Scientist: An arginine on a helix of the flagellar export chaperone FliS, from Limnobacter, meets both side chains and backbone of our starting antibody Fv.

The target: MNAFDVNVDIARMYGAKAYKSVDLNTAVISATPHGLITMLMDEAIKRMRLAVIHMEERRYAEKGTCIGKAIQIIQDGLMAALNMEEGGEIALRLKGLYEYTTQQLVLSSARNDPALLQVCIDIMGEIRAGWVEIAHVADSAAKSASAGV

The starting design: VH: DVQLQESGPSLVKPSQTLSLTCSVTGDSYTSVGWSWIRKFPGNRLEYMGYVNYIGNAYYNPSLKSRISITRDTSKNQYYLDLNSVTTEDTATYYCANQLGQYWGQGTLVTVSA VL: DIVLTQSPATLSVTPGNSVSLSCRASQSIDELLHWYQQKSHESPRLLIKAARILNSGIPSRFSGSGSGTDFTLSINSVETEDFGMYFCQQAFLQVFTFGGGTKLEIK

Colleague: That is R49. Numbering runs sequentially along each chain, and residues without a chain label are the target's. Every structure and effect here is a prediction, with no binding measurements behind it.

Scientist: The first step combines heavy-chain Y50W with light-chain L32Q and F92Q. The tyrosine grazes R49, the leucine lies against K46, R49 and L50, and the phenylalanine covers D42 and K46.

Colleague: Predicted binding is much weaker, and no reliable pose emerges. Losing two hydrophobic contacts may matter, but the mutations can't be separated.

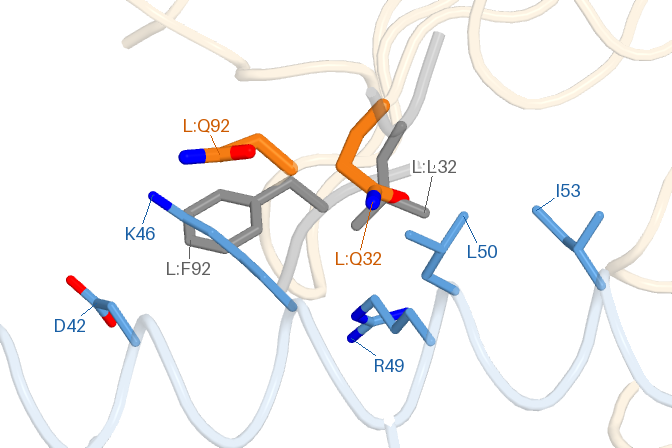
Light-chain L32Q and F92Q near D42, K46 and R49, with old side chains gray, new ones orange and target residues blue. Here and below, any dashes link polar atoms that lie close in one sampled model; the text counts only contacts that most of the models share.

Scientist: What about heavy-chain T30K, where there is no steady contact, with light-chain Q94T, which rests on G125?

Colleague: The pair scores above the start and becomes the baseline. The lysine brushes A115 and the threonine R49. Heavy-chain Y50 gains hydrogen bonds to Q118 and D122, and heavy-chain V32 reaches P114, so the benefit may be indirect.

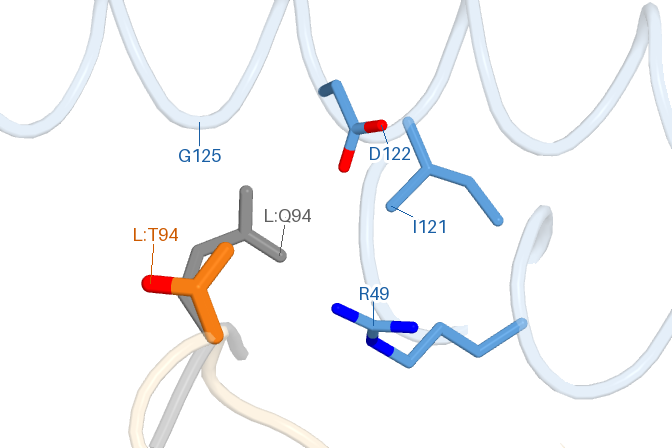
Light-chain Q94T with R49, D122 and G125.

Scientist: And heavy-chain Y58F? That tyrosine lies against D122 and E126, hydrogen-bonding to the latter.

Colleague: Predicted binding is stronger, so it carries forward. The ring keeps both contacts without the bond, and light-chain T94 now hydrogen-bonds to R49. An exposed hydroxyl may gain little by trading water for a glutamate.

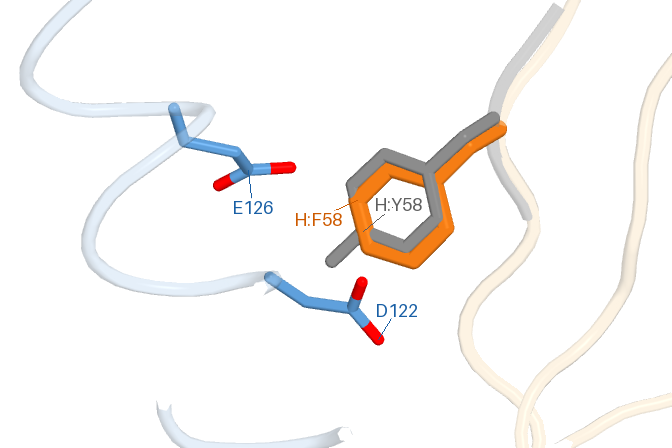
Heavy-chain Y58F beside D122 and E126.

Scientist: Next come light-chain I29F and I53V. The first isoleucine skims K46; the second touches E57 and R59.

Colleague: Together they are predicted to be very harmful. The phenylalanine finds no steady partner, and the valine loses R59. Light-chain S28 loses its backbone hydrogen bond to K46, perhaps because the ring disturbs their loop.

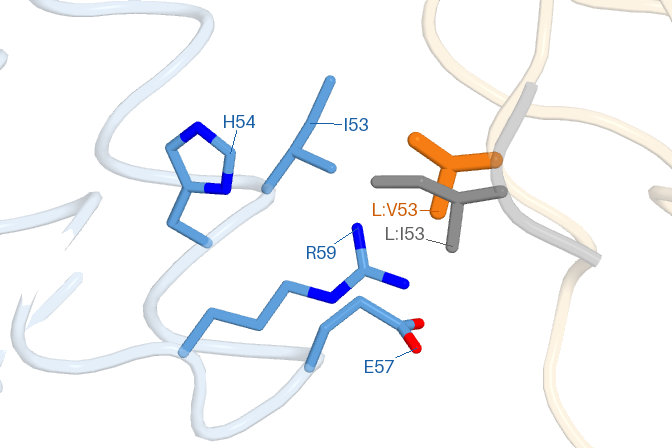
Light-chain I53V near E57 and R59.

Scientist: How do heavy-chain V32M and Y50S fare with light-chain S28R? The valine touches P114, A115 and Q118, the tyrosine bonds to Q118 and D122, and the serine to K46.

Colleague: They score far below the baseline, with no trustworthy pose. Serine is probably too short for the tyrosine's bonds, and arginine could repel K46.

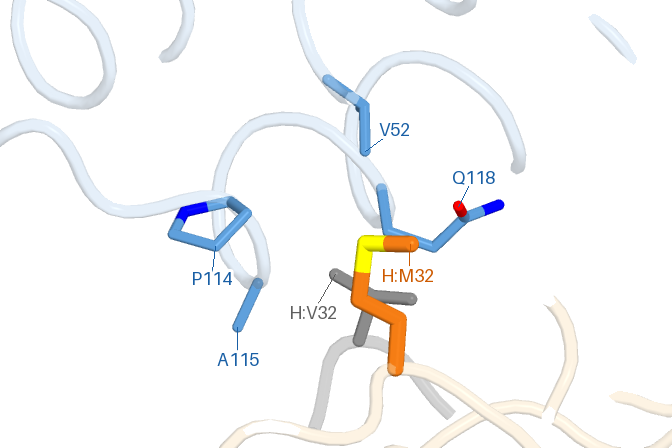
Heavy-chain V32M near P114, A115 and Q118.

Scientist: Take light-chain D30F, A50R and F96Y. The aspartate forms salt bridges with K46 and R47, though close to E43. The alanine touches I53, and the phenylalanine R49.

Colleague: Predicted binding is weaker. The arginine pairs with E57 and the tyrosine hydrogen-bonds to R49, but the new phenylalanine merely leans on D42 and K46. The lost salt bridges, including one from heavy-chain K30 to D113, may outweigh those gains.

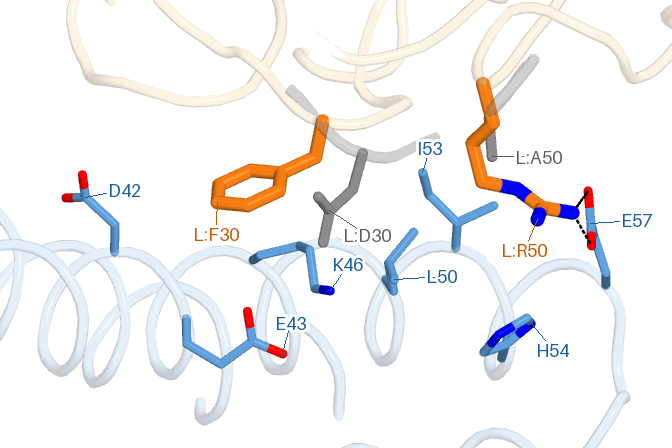
Light-chain D30F and A50R with D42, K46, I53 and E57.

Scientist: Suppose heavy-chain Y53W joins light-chain K49Q and I53Y. The tyrosine covers A115 and V119, the lysine pairs with E57, and the isoleucine meets E57 and R59.

Colleague: That scores far below the baseline. The pose shifts: tryptophan hydrogen-bonds to the A115 backbone, and the new tyrosine meets H54 and R59. Glutamine can't maintain the E57 salt bridge, a plausible cost.

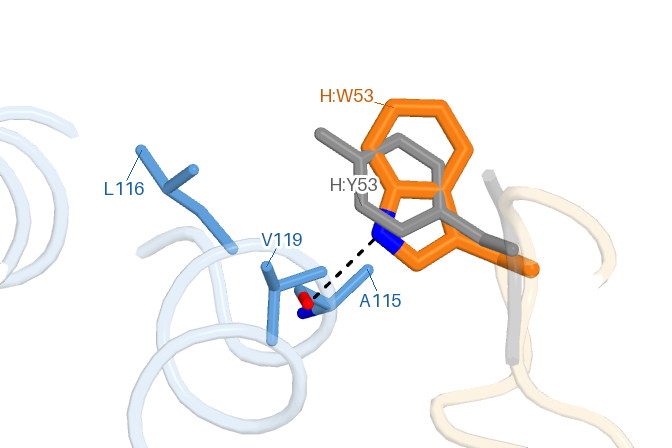
Heavy-chain Y53W near A115 and V119.

Scientist: What of light-chain D30R and L32W, replacing the aspartate by K46 and R47 and the leucine on K46, R49 and L50?

Colleague: Predicted binding is far weaker. Arginine pairs with E43 but puts positive charge beside K46, while tryptophan loses L50. This patch seems to prefer an acid and a compact hydrophobe.

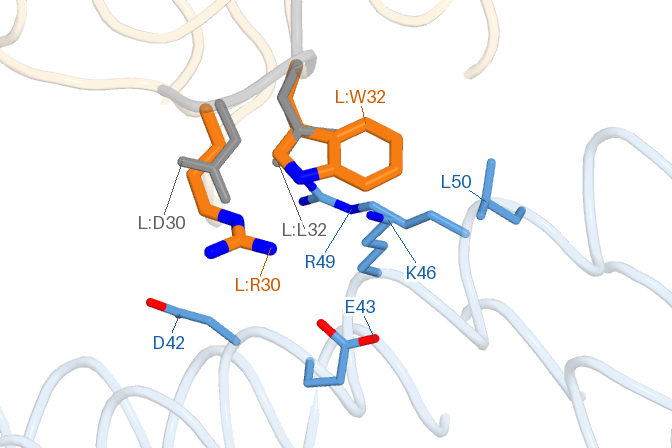
Light-chain D30R and L32W near E43, K46 and L50, with the old binder laid onto the new pose.

Scientist: Then heavy-chain V32P and L99N, with light-chain S28D. The valine touches P114, A115 and Q118, the leucine V52 and E56, and the serine has its backbone bond to K46.

Colleague: This set is predicted to be helpful and becomes the baseline. Proline keeps P114 and Q118, asparagine hydrogen-bonds to E56, and aspartate takes over the K46 salt bridge from light-chain D30. Heavy-chain Q98 also bonds to Q118. Better polar pairing may explain it, though no mutation can be credited alone.

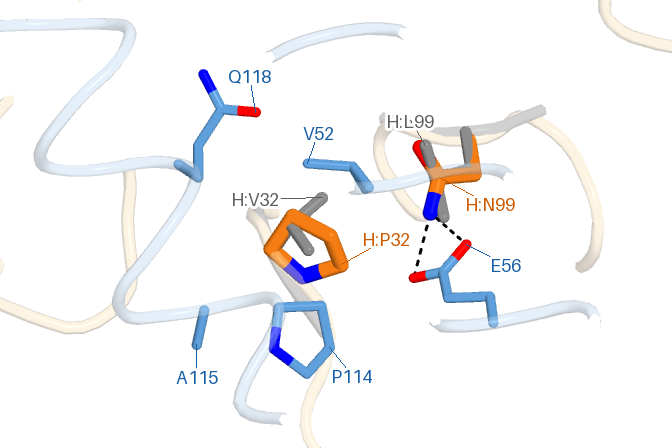
Heavy-chain V32P and L99N with E56, P114 and Q118.

Scientist: Does light-chain V95I matter? The valine has no lasting target contact.

Colleague: It is predicted to be harmless, and the baseline stays. Isoleucine doesn't engage the target either.

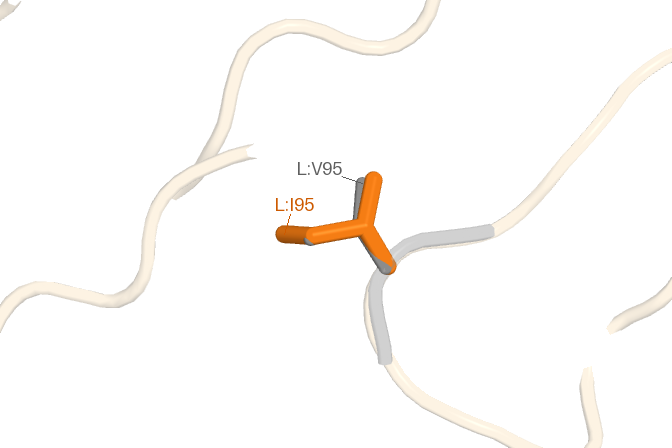
Light-chain V95I, with no target residue close enough to draw.

Scientist: And heavy-chain Y53D, replacing the ring over A115 and V119?

Colleague: Predicted binding is about the same, so it isn't adopted. Aspartate keeps only A115, suggesting the ring is dispensable.

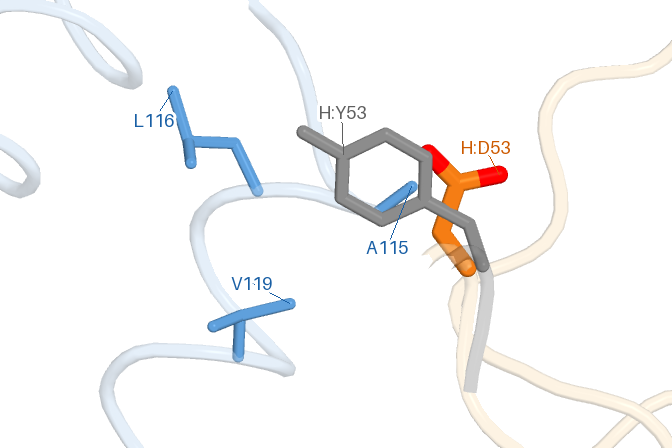
Heavy-chain Y53D beside A115 and V119.

Scientist: Light-chain F92 spans D42, I45 and K46, with a backbone bond to R49. What does F92L do?

Colleague: It scores below the baseline. Leucine retains K46 and the backbone bond but loses D42 and I45, and light-chain D28 loses its backbone bond to K46. The ring's breadth appears to matter.

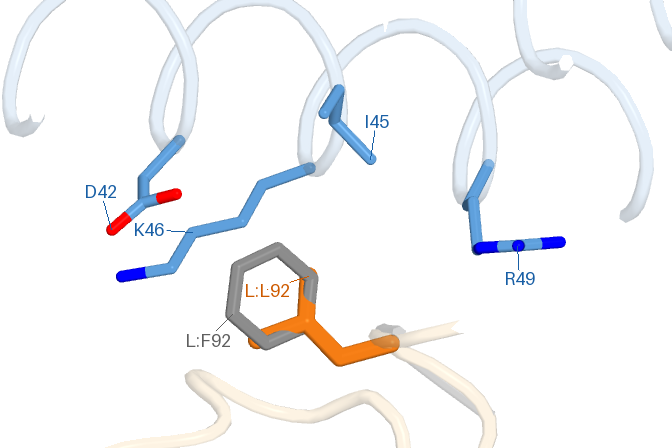
Light-chain F92L with D42, I45, K46 and R49.

Scientist: Consider heavy-chain Y50H and F58W with light-chain D30N. The tyrosine bonds to Q118 and D122, the phenylalanine covers D122 and E126, and the aspartate pairs with R47.

Colleague: The combination is predicted to be very harmful. Histidine keeps only the D122 bond, tryptophan just grazes E126, and neutral asparagine gives up the salt bridge. Any of these losses could contribute.

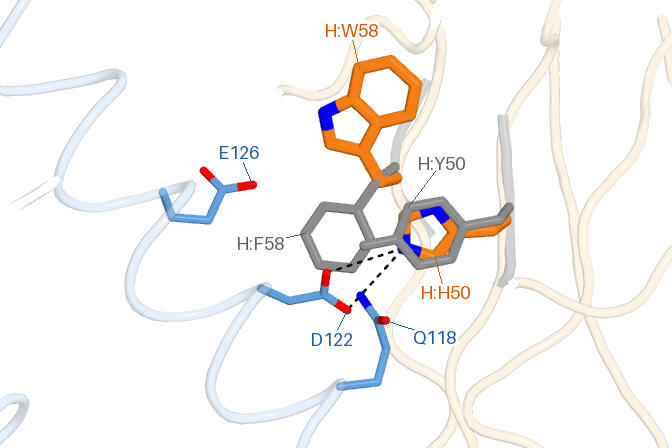
Heavy-chain Y50H and F58W near Q118, D122 and E126.

Scientist: What if light-chain T94Q restores the original residue? The threonine hydrogen-bonds to R49.

Colleague: It scores level with the baseline, which stands. Glutamine only brushes R49, while light-chain L93 picks up I45, so that bond looks replaceable.

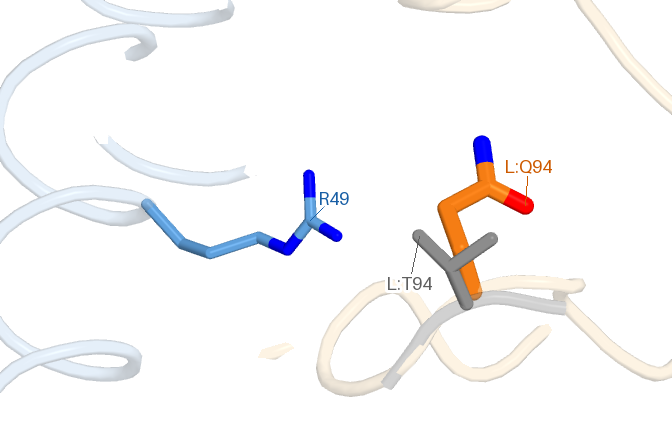
Light-chain T94Q beside R49.

Scientist: How about heavy-chain S31T with light-chain E31Q and A91G? The serine skims A115, the glutamate skims L50, and the alanine has a backbone bond to R49.

Colleague: They are predicted to be harmless, but aren't kept. The glancing contacts persist, and glycine makes the same bond, which needs no side chain.

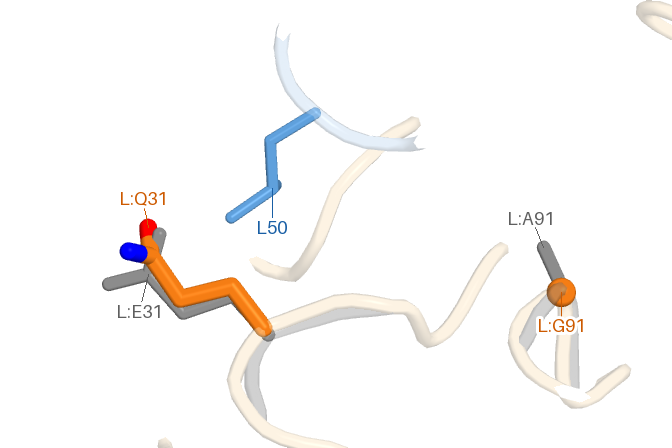
Light-chain A91G and E31Q near L50.

Scientist: Now heavy-chain Y53K with light-chain L32Q: the ring on A115 and V119, and the leucine on K46, R49 and L50.

Colleague: Predicted binding is much weaker. Lysine touches A115 and L116 and pairs with D113, which heavy-chain K30 loses. Glutamine retains only R49. Since the tyrosine was replaceable by aspartate, I suspect the lost leucine, though the lysine may contribute.

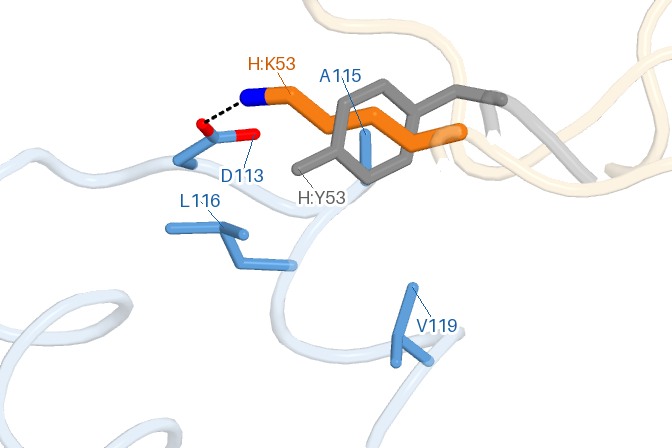
Heavy-chain Y53K with D113, A115, L116 and V119.

Scientist: And heavy-chain I54T, where the isoleucine rests on V119?

Colleague: Predicted binding is essentially unchanged, leaving the baseline in place. Threonine makes only light contact with V119, so that packing probably contributes little.

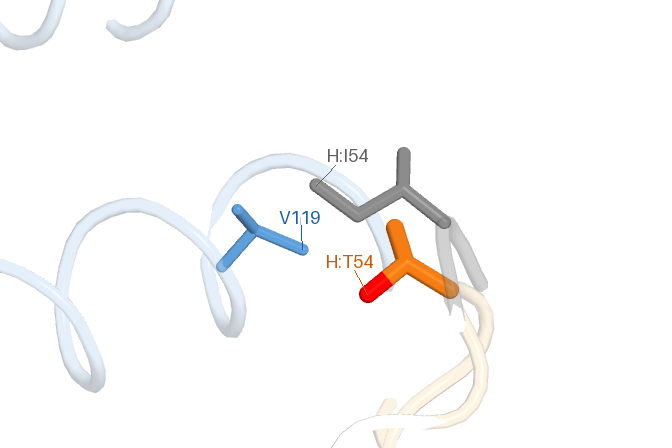
Heavy-chain I54T beside V119.

Scientist: Which design comes out best overall?

Colleague: The one with heavy-chain T30K, V32P, Y58F and L99N, plus light-chain S28D and Q94T. It scores far above the start, with a confidently predicted interface.

Its sequence: VH: DVQLQESGPSLVKPSQTLSLTCSVTGDSYKSPGWSWIRKFPGNRLEYMGYVNYIGNAFYNPSLKSRISITRDTSKNQYYLDLNSVTTEDTATYYCANQNGQYWGQGTLVTVSA VL: DIVLTQSPATLSVTPGNSVSLSCRASQDIDELLHWYQQKSHESPRLLIKAARILNSGIPSRFSGSGSGTDFTLSINSVETEDFGMYFCQQAFLTVFTFGGGTKLEIK

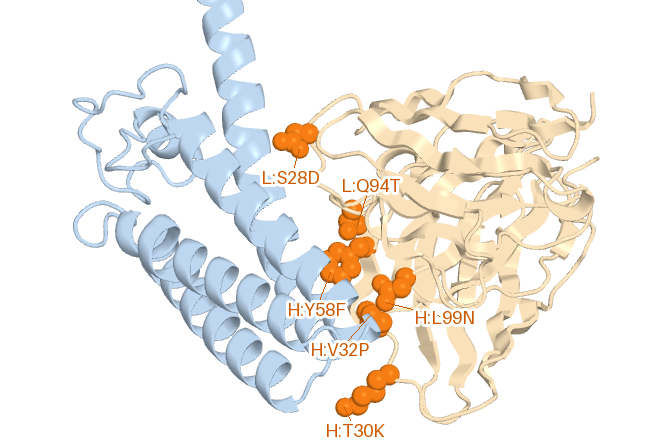
The final complex, with the target pale blue, the binder pale orange and changed side chains as orange spheres.

Scientist: So what does this target want?

Colleague: Around R49, the predictions favor backbone hydrogen bonds from light-chain 91 and 92, a broad ring at 92 and leucine at 32. They also favor acids at light-chain 28 and 30, facing K46 and R47, and light-chain K49 opposite E57.

For the heavy chain, they favor tyrosine at 50 bonding to Q118 and D122, phenylalanine at 58 over D122 and E126, lysine at 30 near D113, proline at 32 against P114 and asparagine at 99 facing E56. Heavy-chain 31, 53 and 54 and light-chain 31, 94 and 95 tolerate some change.

Avoid positive charge beside K46, shrinking light-chain F92, and replacing light-chain L32 or heavy-chain Y50. Apart from the two phenylalanines, these preferences rest largely on combined mutations, so they are less certain.